User: How can a nanobody grip a patch of sheet and loop where charged arginines and carboxylates lie among greasy methionines and prolines? The target is a DUF4625 domain-containing protein from Phaeodactylibacter sp.

Target: MDRRFIKSIFKTLAIFQALALAACSKAADQPALDTEAPAIHVIAPLENAIFPKGSLAPITIEFADNLGMHAYYIYMMDESTGQPSLVEKKHIHTKNWKVEQQFLIPEDAIGPFRLDVEAVDHEYNTTRMSIPIGVE

Starting nanobody: QVQLQESGGGLVQAGGSLRLSCAVSGITFSMYPMYWYRQAPGKQRELVAIINTRGKTWYADSAKGRFTISRDNTKNTVYLQMDNLKPEDTAVYYCNAWRGPDDYWGQGTQVTVSS

In silico complex, binder last:
């Protein structure tokens, strides 16, 4: 989805200080001038980390967005059963946020698992990340 | 170059059935979990069903018992069979391929269920 076109349609008249555009428009064709989707930095778990059954797997995630976050959703997906488990979801209004959580690996887990993370900003730009982990 | 193209939507009477298809190109389809979402006017997009790379499935409560997600890796296609449709199933349905930072969406197909 090209959010630049949507914004252009929605705000064409309001921004026709278009102006400035003239000179900058060629430079502004670069994606870097659009509001970027939120950044997701998964500090833990590391990709392909392996956890014992019955242990607590740490989940540490930093979120950032230039214009401010709207929400994030964190699920642990059991790949052997297809079942998602909610770790945390929250509506927030800051530019930065840090989550520190734990996920109990079931005693009967087969795995693997996949940590699924979604972040949404106030412009509805969305970033998703998945981190596979194993069980032993 | 990645393309997800949904089809099979349309107008159907309550109690009827539709089968949605999503043809995928530009990625190694068998390596991606596949998702179906839907969005009704004025509502937030909601997850309907998941099928992972091992063929395991999950369904939202609103879809359990009525919808079936499946995939055919030889045709690079994911399906959503929708049975016993209700007016509240009216929405644009989107297929989605999501793995790590890779997040690809189709343009959606309209499903309209009349009472």
């Amino acid at each position: 989805m090209d959010r630049r076109f949507i914004k252009s349609i929605f705000k064409t008249l309001a921004i026709f200080q278009a102006l400035a555009l003239a000179a900058c428009s060629k430079a502004a064709d670069q994606p870097a001038l659009d509001t970027e989707a939120p950044a997701i930095h998964v500090i833990a778990p590391l990709e392909n980390a392996i956890f014992p059954k019955g242990s607590l797997a740490p989940i540490t995630i930093e979120f950032a967005d230039n214009l401010g976050m709207h929400a994030y959703y964190i699920y642990m997906m059991d790949e052997s059963t297809g079942q998602p488990s909610l770790v945390e979801k929250k509506h927030i209004h800051t530019k930065n946020w840090k989550v520190e959580q734990q996920f109990l690996i079931p005693e009967d887990a087969i795995g693997p698992f996949r940590l699924d993370v979604e972040a949404v900003d106030h412009e509805y730009n969305t970033t998703r990340m998945s981190i596979p982990i194993g069980v032993e | 170059q990645v393309q997800l193209q949904e089809s099979g939507g349309g107008l159907v009477q309550a109690g009827g059935s539709l089968r949605l298809s999503c043809a995928v190109s530009g990625i190694t389809f068998s390596m991606y979990p596949m998702y179906w979402y839907r969005q009704a006017p004025g509502k937030q997009r909601e997850l309907v069903a998941i099928i992972n790379t091992r063929g395991k499935t999950w369904y939202a409560d609103s879809a359990k018992g009525r919808f079936t997600i499946s995939r055919d890796n030889t045709k690079n296609t994911v399906y959503l069979q929708m049975d016993n449709l209700k007016p509240e199933d009216t929405a644009v349905y989107y297929c989605n391929a999501w793995r790590g930072p890779d997040d690809y969406w189709g343009q959606g197909t309209q499903v309209t269920v009349s009472s």

Model: It needs polar partners for the charges and close packing elsewhere. Every structure and outcome here is a model's prediction, not a measurement. Numbering is sequential along each chain, not by an antibody scheme. Replacements are always in the nanobody, and each mutant is made from and compared with the reference, the best design so far.

User: What comes of tyrosine in place of Trp58 and asparagine in place of Trp98?

Model: The mutant ranks far worse, with no reliable pose. In the reference, Trp58 of CDR2 rests on target Gln83 and Pro84, while Trp98 of CDR3 covers target Asp116, Val117, Arg128 and Met129. Shrinking both rings probably sacrifices too much packing.

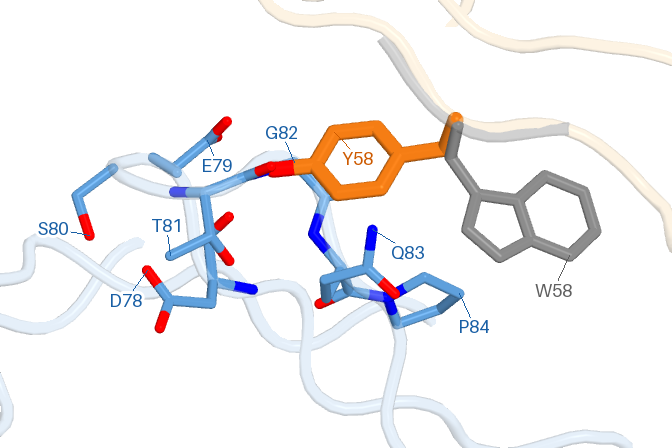
Tyrosine in place of Trp58, overlaid near target Gln83 and Pro84, with the old side chain gray, the new orange and the target blue. In every panel, a dashed line is a polar contact in that particular model; the discussion ignores those that don't recur across predictions.

User: And tyrosine in place of Arg54, with valine in place of Gly100?

Model: The predicted effect is strongly negative, and the docking is uncertain. Arg54 in CDR2 lies against target Pro112, and Gly100 in CDR3 hydrogen-bonds backbone to backbone with target Ser130. Branched valine may hinder that pairing, but neither replacement is isolated.

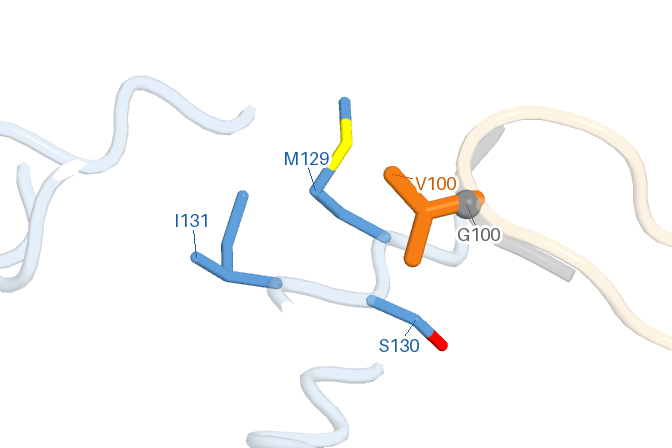
Valine in place of Gly100, overlaid near target Met129, Ser130 and Ile131.

User: What about lysine in place of Asn52, serine in place of Asn96 and leucine in place of Gly100?

Model: This is far inferior by the score and has no dependable pose. Asn52 in CDR2 hydrogen-bonds to target Glu79, including its backbone, and Asn96 in CDR3 to target Arg128. Lysine may be too long and serine too short to reproduce those bonds.

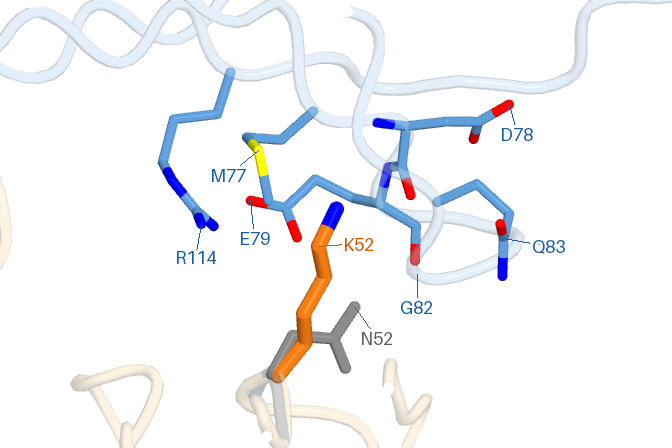
Lysine in place of Asn52, overlaid near target Glu79 and Gly82.

User: How about histidine in place of Ile50, threonine in place of Asn52 and alanine in place of Pro101?

Model: It ranks better and becomes the reference. In CDR2, Ile50 only grazes target Met77, whereas His50 packs against Met77 and Pro84 and hydrogen-bonds to the Gly82 backbone. Thr52 gives up the bonds to target Glu79, and Ala101 in CDR3 keeps proline's contact with target Met129. The pose shifts, bringing Trp98 onto target Ser130. No single replacement can take the credit.

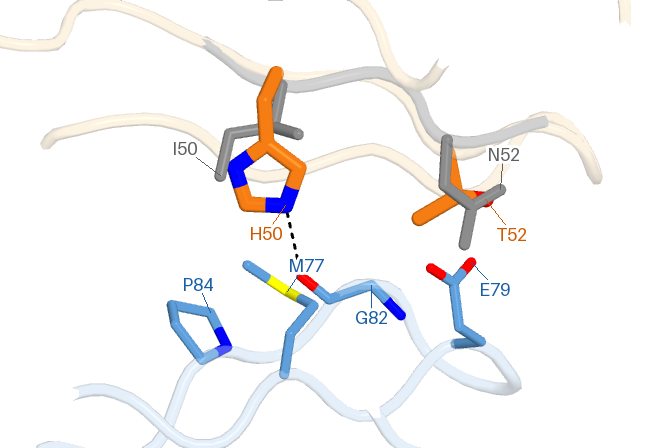
Histidine in place of Ile50 and threonine in place of Asn52, with target Met77, Glu79, Gly82 and Pro84.

User: Glutamine in place of Tyr35, lysine in place of Thr52 and lysine in place of Gly100?

Model: Predicted binding is much weaker, with no settled pose. Tyr35 in CDR1 hydrogen-bonds to target Arg114, a link glutamine may not reach. Two extra positive charges could also sit badly near the target's arginines.

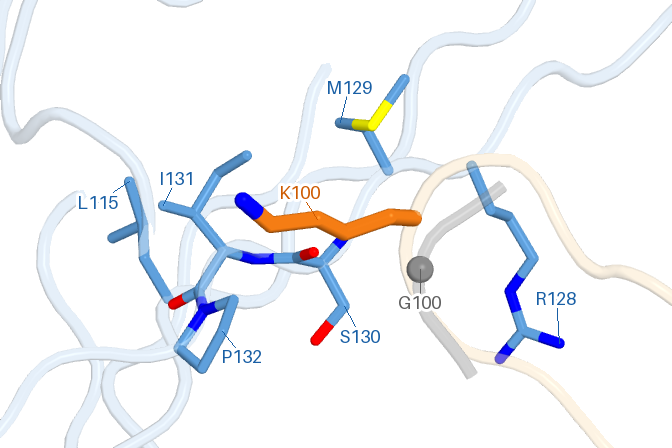
Lysine in place of Gly100, overlaid near target Arg128, Ser130 and Pro132.

User: What happens with alanine in place of Thr52 and glutamate in place of Arg54?

Model: The mutant ranks far worse and cannot be placed reliably. Both old residues only brush target Glu79, so lost contacts explain little. Repulsion between that carboxylate and the new glutamate is a plausible cause.

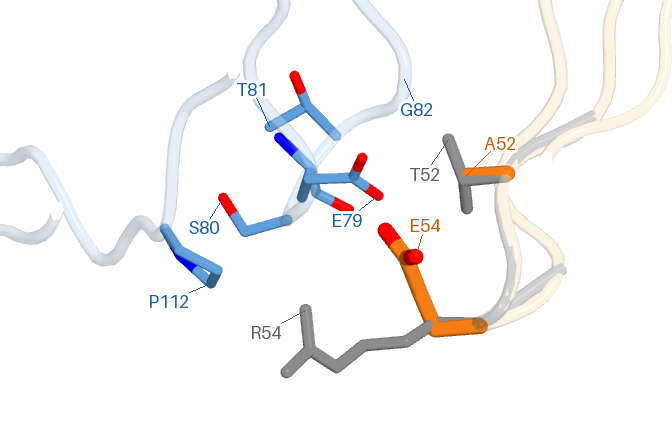
Alanine in place of Thr52 and glutamate in place of Arg54, overlaid near target Glu79 and Pro112.

User: Take lysine in place of Thr53, tyrosine in place of Arg54 and glutamine in place of Asp103.

Model: By the score it is far inferior, and its pose is unresolved. The two CDR2 residues make only glancing contacts, but Asp103 in CDR3 forms a salt bridge with target Arg128. Neutral glutamine cannot, making it a likely contributor.

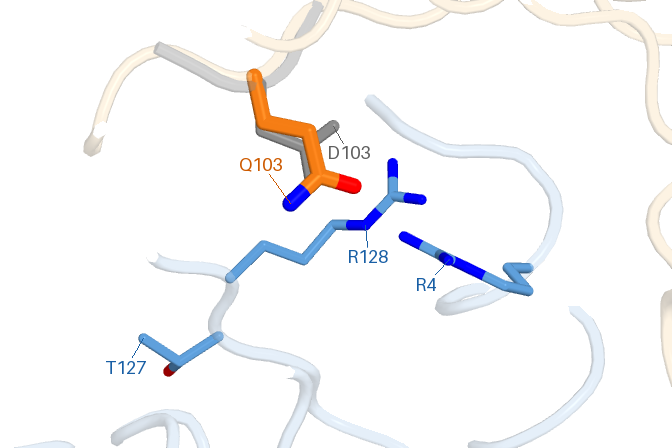
Glutamine in place of Asp103, overlaid near target Arg4, Thr127 and Arg128.

User: And tyrosine in place of Gly100 alone?

Model: It is predicted to bind more weakly. The backbone bond to target Ser130 survives and the ring reaches target Pro132, but the pose moves and Trp98 loses its packing on Ser130. Bulk here seems to cost more than the new contact returns.

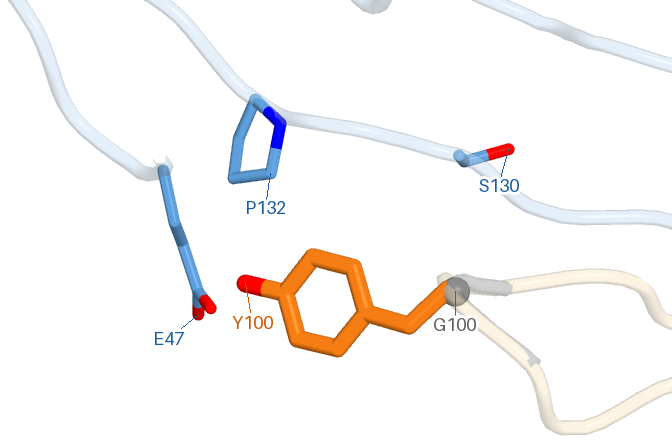
Tyrosine in place of Gly100, with target Glu47, Ser130 and Pro132.

User: What of asparagine in place of Thr52, with serine in place of Arg54?

Model: The predicted effect is positive, and this becomes the reference, retaining His50 and Ala101. Asn52 regains both hydrogen bonds to target Glu79, which Ser54 merely skims. As the pose adjusts, the Thr57 backbone bonds to target Gln83 and Gly100 adds another bond to target Ser130. The restored amide plausibly helps, though serine's share is unknown.

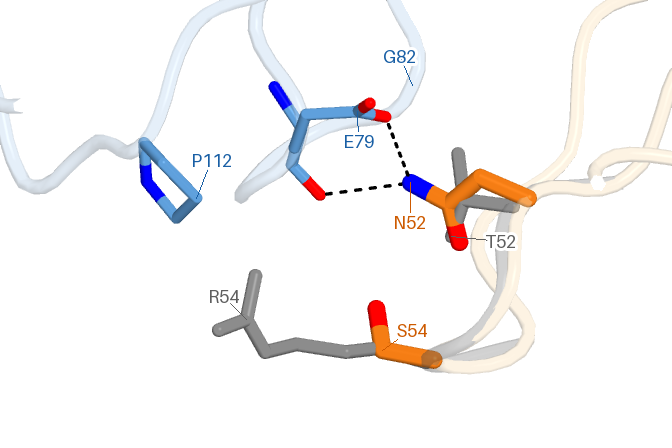
Asparagine in place of Thr52 and serine in place of Arg54, with target Glu79, Gly82 and Pro112.

User: Glycine in place of Trp98 and asparagine in place of Gly100?

Model: This ranks far worse, without a trustworthy pose. Glycine removes the whole indole from target Asp116, Arg128, Met129 and Ser130, while asparagine may crowd the neighboring backbone pairing.

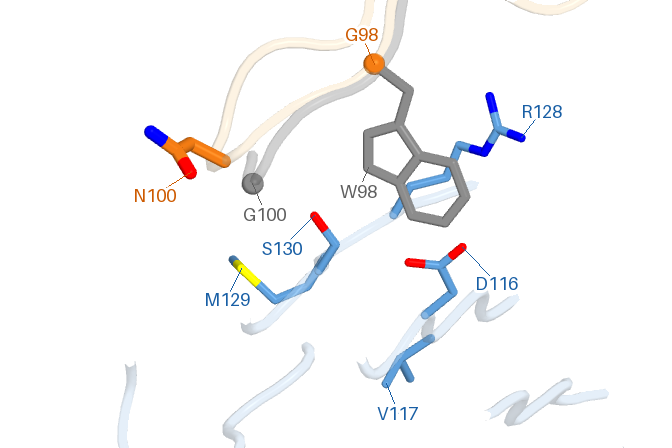
Glycine in place of Trp98 and asparagine in place of Gly100, overlaid near target Asp116 and Arg128 to Ser130.

User: How do arginine in place of Ser54, serine in place of Trp98 and valine in place of Ala101 fare?

Model: Much weaker binding is predicted, and no clear pose emerges. Arginine at 54 appears in earlier references, and valine could plausibly keep alanine's contact with target Met129. Suspicion therefore falls on losing tryptophan's broad face.

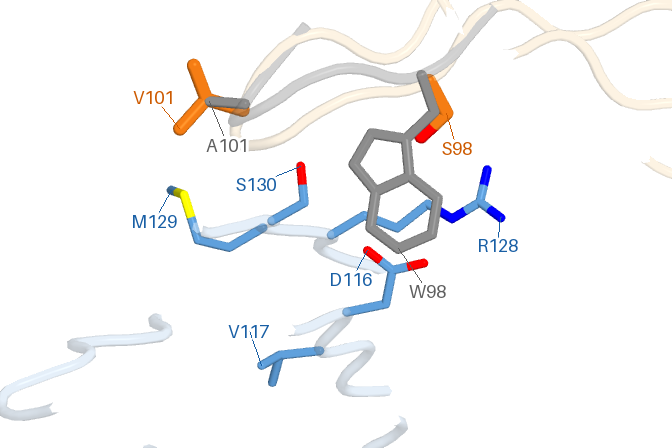
Serine in place of Trp98 and valine in place of Ala101, overlaid near target Asp116, Arg128 and Met129.

User: What about isoleucine in place of His50?

Model: The ranking is essentially unchanged, so His50 stays. Histidine packs against target Met77, while isoleucine makes only slight contact in a shifted pose. That packing apparently matters little in this background.

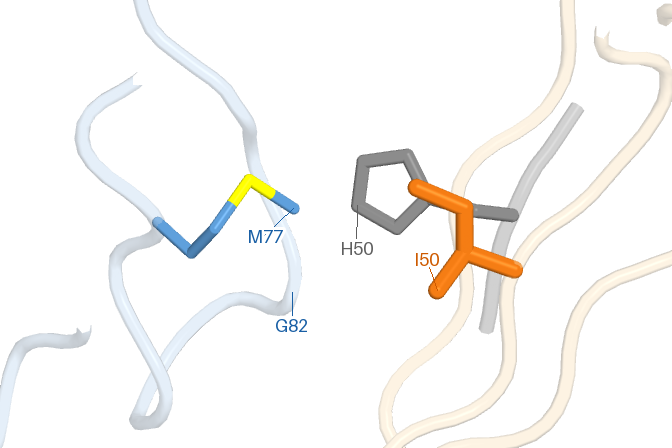
Isoleucine in place of His50, with target Met77 and Gly82.

User: Leucine in place of Ser54, tyrosine in place of Ala101 and leucine in place of Asp103?

Model: The effect is predicted to be strongly negative, with the docking left in doubt. Ser54 has little contact to lose, but Leu103 cannot form the salt bridge to target Arg128, and tyrosine may be too large beside target Met129.

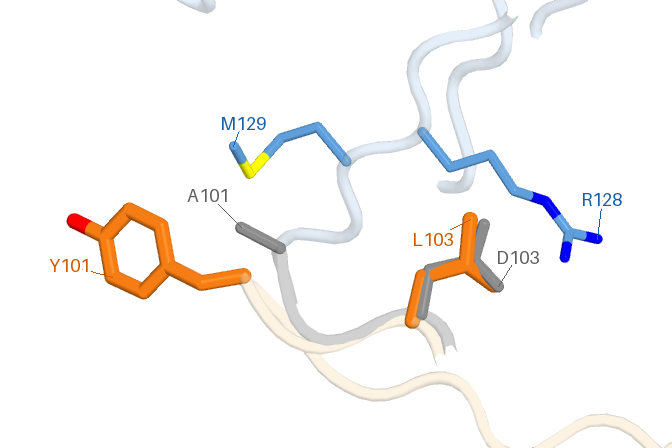
Tyrosine in place of Ala101 and leucine in place of Asp103, overlaid near target Arg128 and Met129.

User: And arginine in place of Pro33?

Model: That alone makes the mutant far inferior by the score, with no credible pose. Pro33 in CDR1 lies against target Arg114. A long, positive side chain there probably brings crowding and repulsion, and CDR1 loses proline's rigidity.

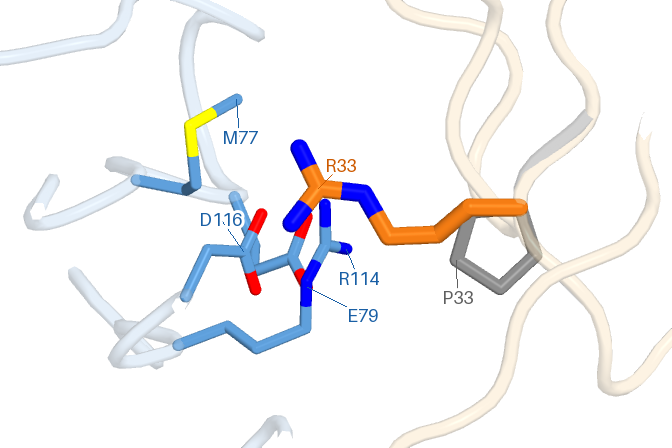
Arginine in place of Pro33, overlaid near target Glu79, Arg114 and Asp116.

User: What follows from tyrosine in place of Trp58, arginine in place of Ala101 and serine in place of Asp103?

Model: It ranks far worse, and the pose is indeterminate. Tyrosine offers target Pro84 a smaller ring. CDR3 also loses an acid and gains a base near target Arg128, which could turn attraction into repulsion.

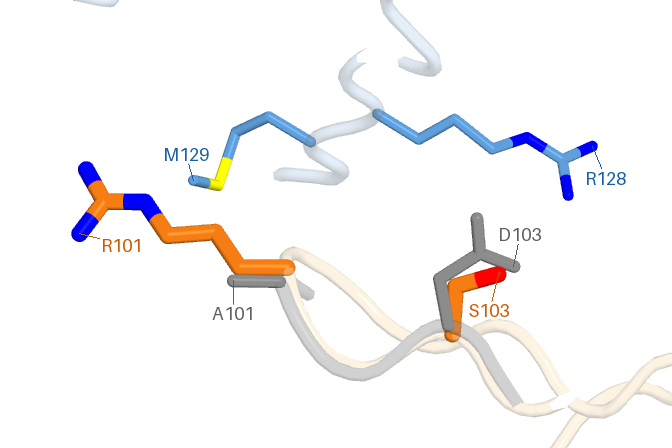
Arginine in place of Ala101 and serine in place of Asp103, overlaid near target Arg128 and Met129.

User: Phenylalanine in place of Tyr35, tyrosine in place of Asn96 and phenylalanine in place of Gly100?

Model: This mutant is predicted to bind far more weakly and finds no convincing pose. Phe35 lacks the hydroxyl for bonding to target Arg114, Tyr96 may overfill the space where asparagine bonds to target Arg128, and position 100 again carries a ring. Their effects cannot be separated.

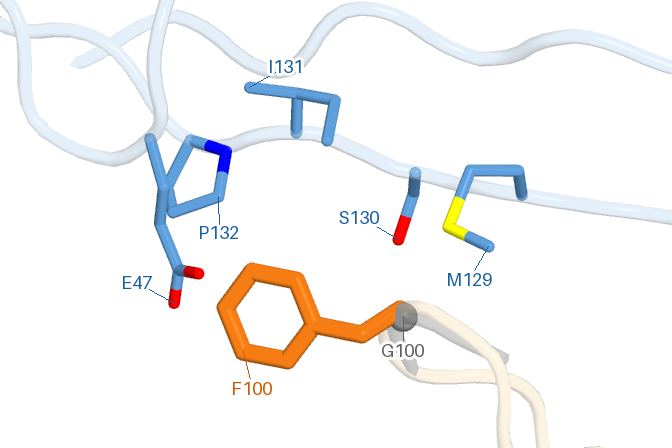
Phenylalanine in place of Gly100, overlaid near target Ser130 and Pro132.

User: And tyrosine in place of Ser54?

Model: It is superior by the score and becomes the reference. Where serine hardly reaches target Glu79, the ring packs on both Glu79 and Pro112, and a pose shift returns Trp58 to target Gln83. Aromatic rings often sit well against proline. The earlier mutants containing Tyr54 probably suffer from their accompanying replacements, though their backgrounds also differ.

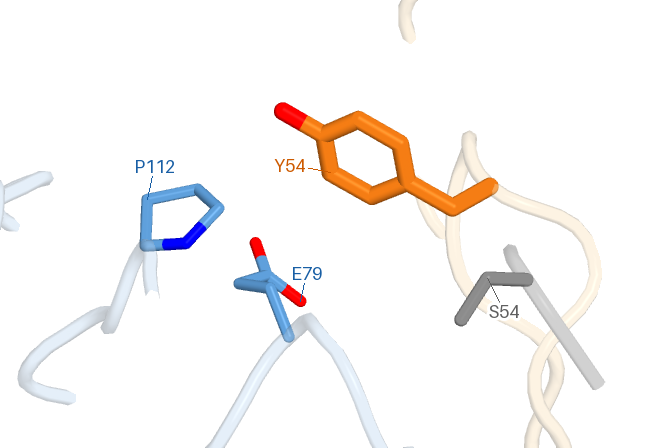
Tyrosine in place of Ser54, with target Glu79 and Pro112.

User: Which design is best overall?

Model: That one, with histidine in place of Ile50, tyrosine in place of Arg54 and alanine in place of Pro101. It ranks far better than the start, and its predicted interface is confident.

Final nanobody: QVQLQESGGGLVQAGGSLRLSCAVSGITFSMYPMYWYRQAPGKQRELVAHINTYGKTWYADSAKGRFTISRDNTKNTVYLQMDNLKPEDTAVYYCNAWRGADDYWGQGTQVTVSS

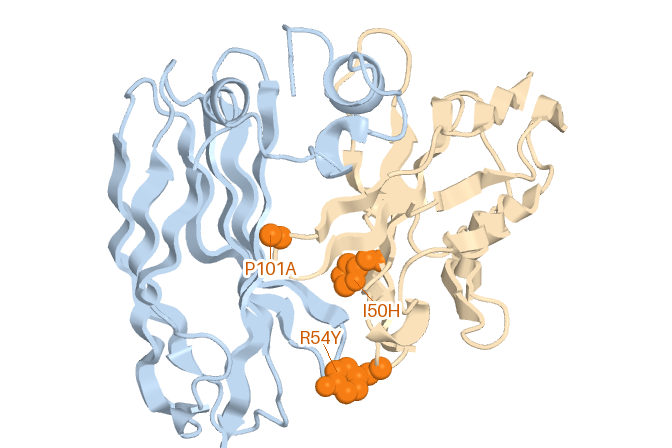
The whole final complex, target pale blue and nanobody pale orange, with side chains that differ from the start as orange spheres.

User: What does this target want from a binder?

Model: The predictions favor polar partners for its arginines: Asp103, Asn96 and framework Tyr37 for target Arg128, and Tyr35 for target Arg114, with compact Pro33 alongside. They favor Asn52 bonding to target Glu79, and broad rings for packing: Tyr54 on target Pro112, Trp58 on target Gln83 and Pro84, and Trp98 across target Asp116 and Arg128 to Ser130. Gly100 suits the backbone pairing with target Ser130. Position 50 accepts histidine or isoleucine, and alanine at 101 suffices against target Met129.

Single replacements argue against arginine at 33 and a bulky ring at 100. Less certainly, since the evidence comes from combined replacements, the predictions disfavor shrinking either tryptophan, removing the charge at 103 or putting an acid beside target Glu79.